# Reshaping a nanobody interface, residue by residue

Our target was a pyridoxamine 5'-phosphate oxidase N-terminal domain-containing protein from Actinomycetes.

Target sequence: METLDRLSAEKYILLTTFRRDGRAVPTPVWSVRDGDGLAVWTAADSGKVKRIRNNGTVTVAPCDVRGRPQGASVPAHATLYDQAGSLRIRGLLKHKYRLLGRLTLLGSRLRRGAGGTVGIRITLNEGRT

Starting nanobody, numbered sequentially along its chain: QVQLVETGGGLVQPGGSLRLSCAASGFTFEDYFMGWARQVPGKGLEWVSRISDAGSTAYQDSVKGRFTISRDNAKSTVYLQMNSLKPEDTAVYYCAKLFDFFGSLLALWGQGTQVTVSS

In silico complex, binder last:
């Protein structure tokens, strides 16, 4: 609860996904609160989506724009939203980051990559207490 | 330390071609998106193209069909092939390391290379 609130307030979180051989791949991402978890919106053809499809075990941490950790790494589980969920998450992220400042150009010029976009649902593994 | 070094700019006539290169170091190149942005004289910075860590590409509408982004992970290098160049393409072109969404400003930049399209 408190951990989710803190991560939800962060401008960036470091989402770490894992390759089949166990190697960690940390990437800073935008995130937004979605119910009892976090949501991330990303390119559907990204390596992080491929890794999550293979292994949904991830970690999250607060970070700066360069991906340098600024707090403790928290274990979590990641799954993919369906199309409708992904569109909803896109809207939530646009709202949050419009309020935090400039990126009115997000996706408008590079909007359509091959494969489109997808939402990632992140549920923290902490015991519910 | 992340370093991005752009080369391949120059002066070219309208209709001509150039190939830009960006040599990257200081990070695991294959794990990250890469992209190109440009600073047009008298205007702000605008995104041109990106390539995902899986190799998929996206382009600004004004360059689609004329420009091609590619990467060579073995050489830690990203390229921009620019064909059918127009005077409007005159700009300083920057290579960028991206973490996901280009428009999210999660990027680190190179020093830039000048491209001038003029008769």
């Amino acid at each position: 609860m408190e951990t989710l609130d803190r991560l939800s307030a962060e401008k960036y979180i470091l989402l770490t996904t894992f390759r089949r051989d166990g190697r960690a791949v940390p990437t800073p991402v935008w995130s937004v609160r979605d119910g009892d978890g976090l949501a991330v919106w990303t390119a559907a053809d990204s390596g992080k989506v491929k890794r999550i499809r293979n292994n949904g075990t991830v970690t999250v941490a607060p970070c700066d724009v360069r991906g340098r950790p600024q707090g403790a790494s928290v274990p979590a589980h990641a799954t993919l939203y369906d199309q409708a969920g992904s569109l909803r998450i896109r809207g939530l992220l646009k709202h949050k980051y419009r309020l935090l400042g400039r990126l009115t150009l997000l996706g408008s010029r590079l909007r359509r990559g091959a494969g489109g976009t997808v939402g990632i649902r992140i549920t923290l593994n902490e015991g519910r207490t | 330390q992340v370093q991005l070094v752009e080369t391949g700019g120059g002066l070219v006539q309208p209709g001509g071609s150039l190939r830009l290169s960006c040599a990257a170091s200081g990070f695991t190149f294959e794990d990250y998106f890469m992209g190109w942005a440009r600073q047009v004289p008298g205007k702000g910075l605008e995104w041109v193209s990106r390539i995902s860590d899986a190799g998929s590409t996206a382009y600004q509408d004004s360059v689609k069909g004329r420009f091609t982004i590619s990467r060579d992970n073995a050489k830690s290098t990203v390229y921009l092939q620019m064909n059918s160049l127009k005077p409007e393409d005159t700009a300083v072109y920057y290579c960028a390391k991206l973490f996901d969404f280009f428009g999210s400003l999660l990027a680190l930049w190179g020093q830039g290379t000048q491209v001038t399209v003029s008769s």

Nothing was measured in a lab: every structure and every outcome came from computational prediction.

## CDR1 and the target's arginines

The first mutant, D31->Q, was predicted to leave the binder holding the target less tightly than the starting sequence did. In CDR1, D31 had formed salt bridges with the target's R19 and R23 and rested against its V25. Glutamine is longer and uncharged, and with it the binder could not be placed reliably. The arginines presumably favored a negative partner, and the starting sequence remained our working design.

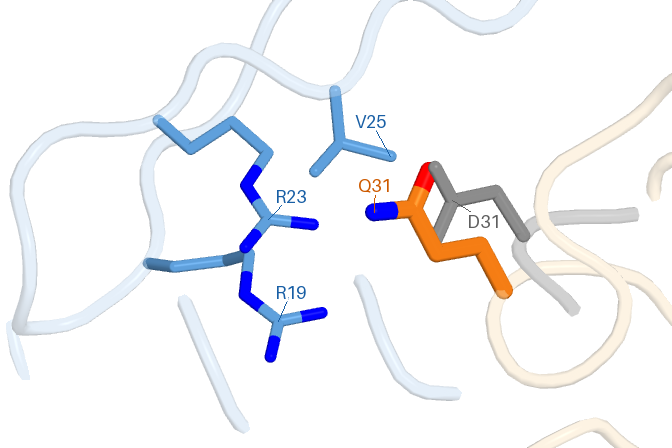
D31->Q beside target R19, R23 and V25, with the old side chain in gray, the new one in orange and the target's residues in blue. In every panel, a dashed line is a polar contact in that particular model; the description keeps to bonds found in a majority of the models.

## CDR3 along the target's strands

Moving to CDR3, G103->Y had no appreciable effect on predicted binding. Glycine had only grazed the target's W30, whereas tyrosine lay against target V29, W30 and W41 and hydrogen-bonded to the W41 backbone. Notice that added contact did not make a better design. Perhaps fitting the ring cost as much as it returned. We kept the glycine.

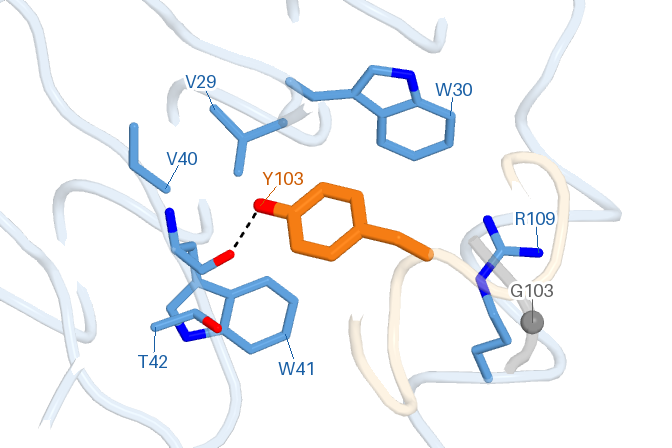
G103->Y near target V29, W30 and W41, with the old binder laid onto the new pose.

The F102->G mutant was set against the working design, and its predicted binding came out superior. Phenylalanine had leaned on the target's L110. Without the ring, the binder shifted, and the backbone of G102 hydrogen-bonded to the backbone of target W41. A plausible reading is that glycine, small and flexible, let CDR3 reach that strand.

The shift was felt in the other loops too. Binder S52 gained packing and a hydrogen bond to the backbone of target D45, binder E30 took over from D31 in pairing with target R19, and binder Y32 lost its bond to the backbone of target P26. F102->G was carried forward.

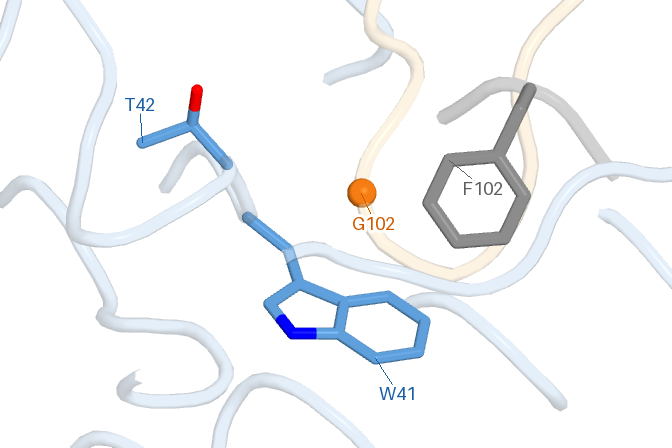
F102->G beside target W41 and T42, with the old binder laid onto the new pose.

After D100->A, the binder was expected to bind far more loosely. Consider what this CDR3 aspartate had been doing: it nestled against the target's T42 and A43, hydrogen-bonded to T42 and the A43 backbone, and formed a salt bridge with target K48. A methyl group can supply none of those polar interactions, and no dependable pose emerged. The aspartate stayed.

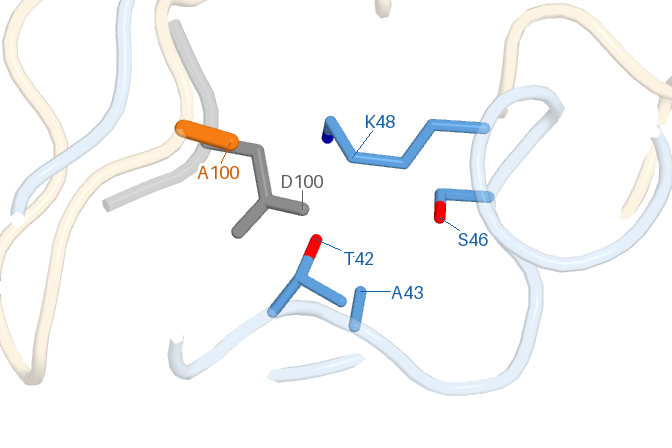
D100->A near target T42, A43 and K48, with the mutant laid onto the earlier design's pose.

## The edge of CDR2

With A58->L, the mutant was predicted to be a better binder than the working design. Alanine had just brushed the target's G113, and leucine made no consistent contact with the target at this stage, so the contacts did not explain the gain. The working design now carried F102->G + A58->L.

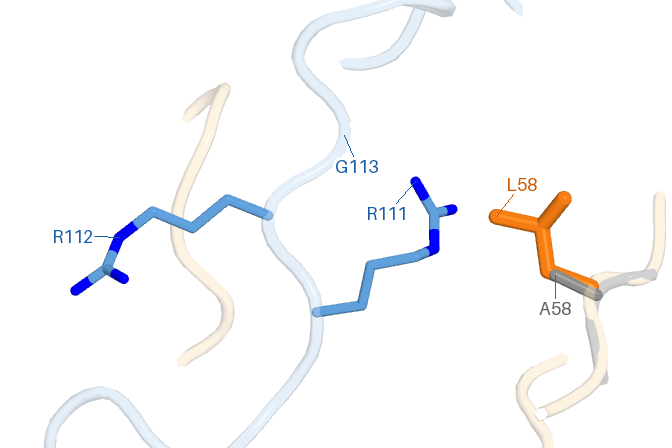
A58->L near target R111, R112 and G113.

## The middle of CDR3

The complex bearing F101->I was modelled as much looser than that of the working design. The binder's F101 had sat in a largely hydrophobic patch formed by target Y12, P28, V29, W30 and V65. Isoleucine kept only W30, although it added a backbone hydrogen bond there.

Its neighbors suffered as well: binder F99 came away from target R66, D100 stopped packing against target A43, and G102 lost its bond to target W41. Being hydrophobic was apparently not enough, and the broad, flat ring may have seated the whole loop. We retained F101.

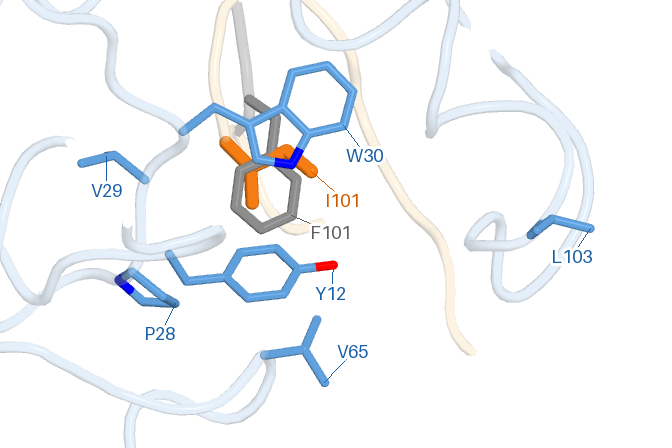
F101->I among target Y12, P28, V29, W30 and V65.

G102->F, which restored the original residue, was predicted to leave the binder holding on far less tightly. The backbone bond to target W41 disappeared, the pose shifted, and the ring only skimmed target L105. Binder Y32 and L106 regained contacts with target P26 and V65, respectively, but binder S52 let go of target D45, and F99 of target R66. This reversal supported the idea that bulk here obstructed the backbone's approach, and G102 remained.

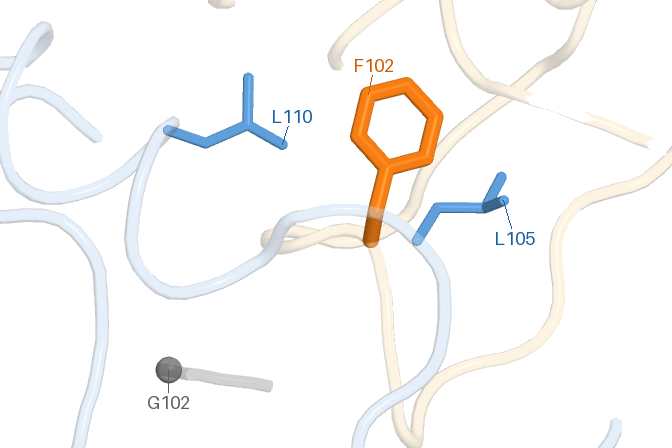
G102->F near target L105 and L110, with the old binder laid onto the new pose.

At the same position, G102->E greatly weakened predicted binding. Where glycine had bonded to target W41, glutamate gave no trustworthy pose at all. Since an aromatic and an acidic side chain had both fared poorly, the likely requirement was glycine's small size or its backbone freedom. Again we kept it.

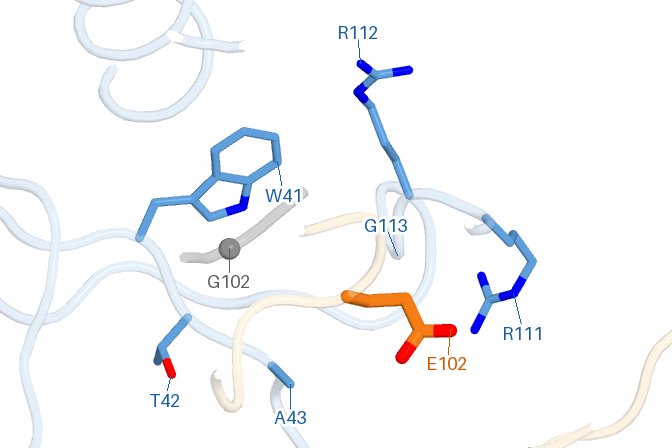
G102->E near target W41, T42, R111 and R112, with the mutant laid onto the earlier design's pose.

## The flanks of CDR2 and CDR3

Back in CDR2, the L58->S mutant was compared with the working design, and its computed binding was inferior. Leucine had lacked a steady partner, and serine made only glancing contact with target R111 and G113. Meanwhile, binder L106 lost its packing against target L105. With leucine ahead of both alanine and serine, a larger hydrophobic residue seemed to suit this position, perhaps indirectly, and L58 stayed.

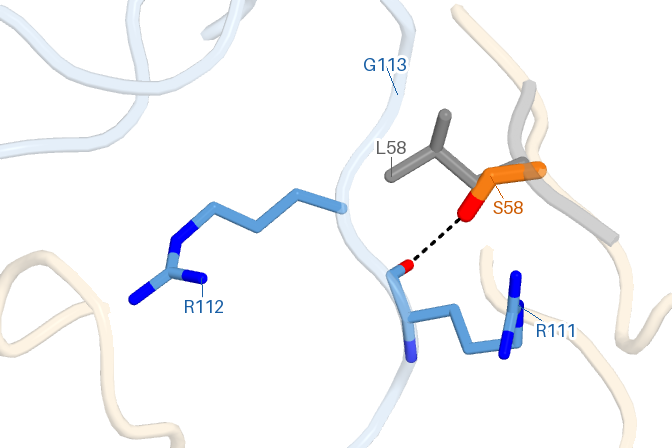
L58->S near target R111, R112 and G113.

After G103->E in CDR3, the binder was predicted to bind more loosely. Glycine had lightly touched target W41. Glutamate pressed against it and made salt bridges with target R90 and K94, but next door, the binder's G102 lost its backbone bond to W41. Tyrosine had been tolerated here in the earlier F102 background, so size alone was not a safe explanation. More likely, the new charge pairs did not repay the disturbance to the loop. The substitution was dropped.

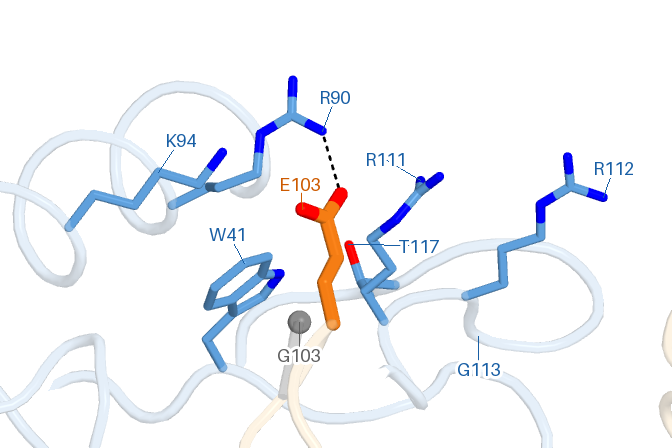
G103->E beside target W41, R90 and K94.

Further along CDR3, the L106->S mutant was a worse predicted binder than the working design. The binder's leucine had rested on L105 in a target helix. Serine found no lasting contact, and binder D100 also lost its packing against target A43. A short polar side chain was presumably a poor match for that greasy surface, so we kept leucine.

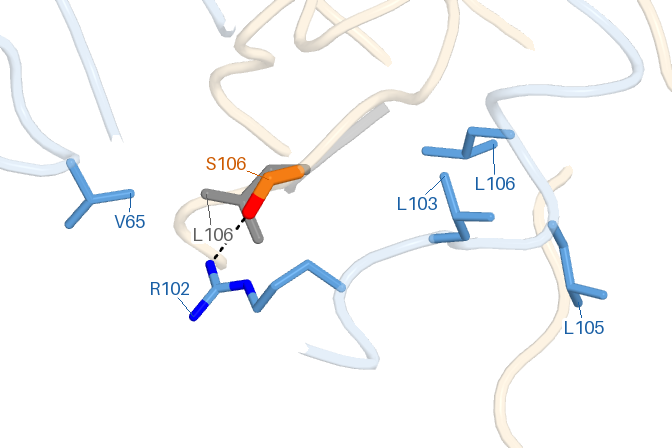
Binder L106->S near the target's V65, L103 and L105.

## Around the target's T42 to K48 stretch

With A54->G in CDR2, the complex was expected to be far looser than with the working design. Alanine had merely grazed target D45, S46 and G47, and glycine still grazed D45, so the direct contacts hardly accounted for so large a loss. Elsewhere, binder S52 and D100 stopped packing against target D45 and A43, respectively. One possibility is that glycine loosened a turn that positioned other residues. A54 was retained.

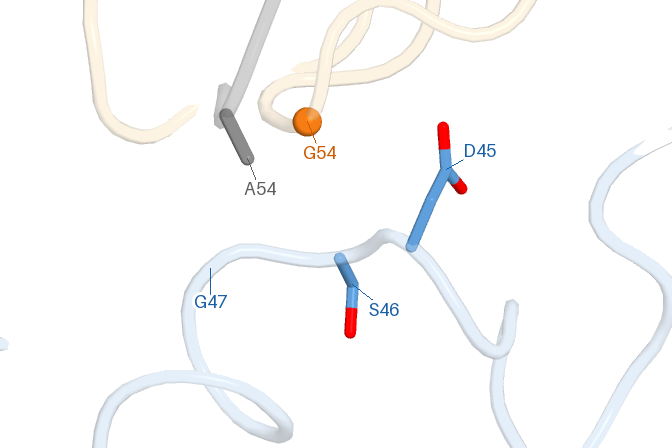
A54->G beside target D45, S46 and G47.

In CDR3, D100->L was predicted to leave the binder gripping the target much less tightly. Leucine branches much as aspartate does, but its side chain cannot hydrogen-bond to target T42 and A43 or pair with target K48. As with alanine, no reliable pose was found, which suggested that filling the space could not replace the polar chemistry. We stayed with D100.

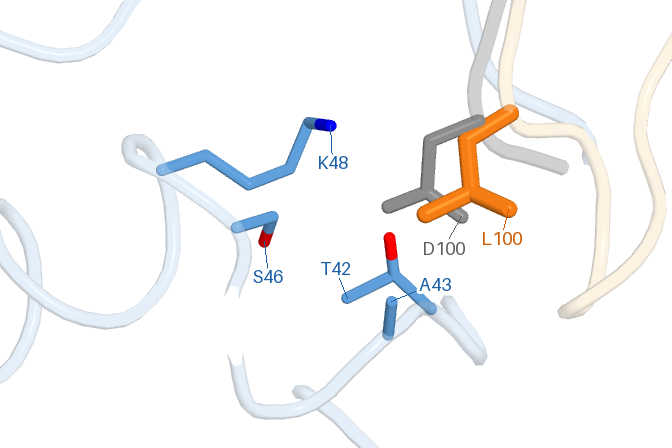
D100->L near target T42, A43 and K48, with the mutant laid onto the earlier design's pose.

## CDR3 and the target's leucines

The binder substitution L106->M weakened predicted binding. Methionine stayed in touch with the target, but lay against its L103 instead of its L105. Taken with the serine result, this hinted that leucine's branched shape mattered along with its hydrophobicity. The working design was unchanged.

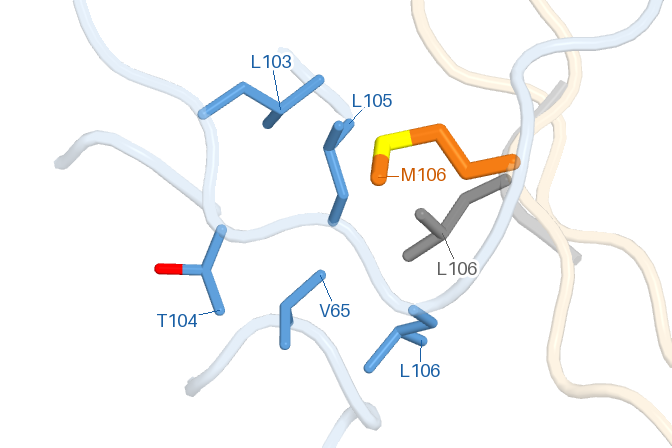
Binder L106->M near the target's L103, T104 and L105.

## Facing the target's D45 and K48

The S56->G mutant was set against the working design, and its modelled binding proved superior. In CDR2, serine had hydrogen-bonded to target D45 and packed against it, while glycine scarcely reached it. The pose shifted, and binder L106 left target L105. Those losses did not explain the gain, though glycine may have let CDR2 settle more comfortably around the target's loop. S56->G joined the working design.

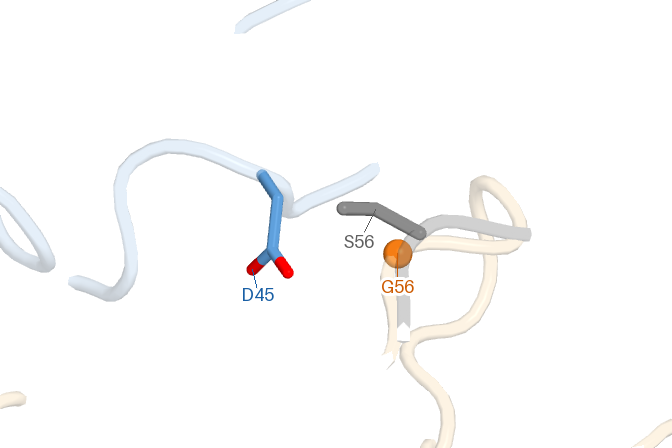
S56->G beside target D45.

After D100->M, the binder was expected to bind far more loosely. Methionine only brushed target P28 and K48, giving up the aspartate's hydrogen bonds and salt bridge, and binder L108 came off target R66. Small, branched and flexible nonpolar residues had now all fallen well short here, pointing to the carboxylate as the important feature. D100 was kept.

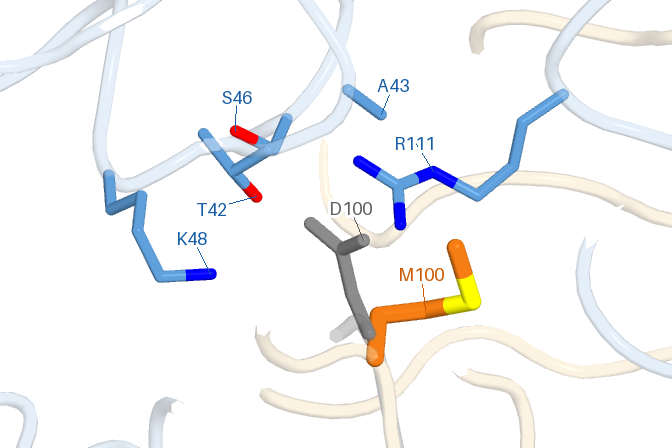
D100->M near target T42, A43 and K48.

## The interface as a whole

The best design overall carried F102->G + A58->L + S56->G. It was predicted to bind far better than the starting nanobody, and its interface was modelled with confidence.

Final sequence: QVQLVETGGGLVQPGGSLRLSCAASGFTFEDYFMGWARQVPGKGLEWVSRISDAGGTLYQDSVKGRFTISRDNAKSTVYLQMNSLKPEDTAVYYCAKLFDFGGSLLALWGQGTQVTVSS

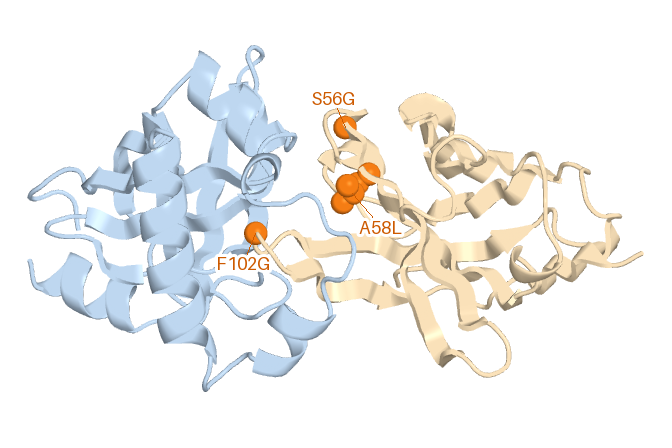
The whole final complex, with the target in pale blue, the binder in pale orange and the side chains that differ from the start as orange spheres.

So what did this target want from a binder? Above all, the predictions favored a particular run of CDR3 residues: aspartate at 100 for the target's T42, A43 and K48, an aromatic ring at 101 for the patch around target W30, and glycine at 102 for a backbone bond to target W41. Around that core, binder F99 and L108 lay against target R66, and binder S104 met target W30 and T104.

In CDR1, the predictions favored keeping an acid at 31, which together with binder E30 faced target R19 and R23. In CDR2, they favored alanine over glycine at 54, glycine over serine at 56, and leucine at 58. In the final model, that leucine did rest against target L110 and R112, while binder R50 and D53 formed salt bridges with target D45 and R51, respectively. Leucine was also preferred at binder position 106, although it was tested only before the last shift in pose.

The predictions argued against nonpolar residues at 100, trading the ring at 101 for isoleucine, bulky side chains at 102, glutamate at 103 and removing the charge at 31. They also did not reward extra contact for its own sake: at 56 and 102, the favored move was to take a side chain away.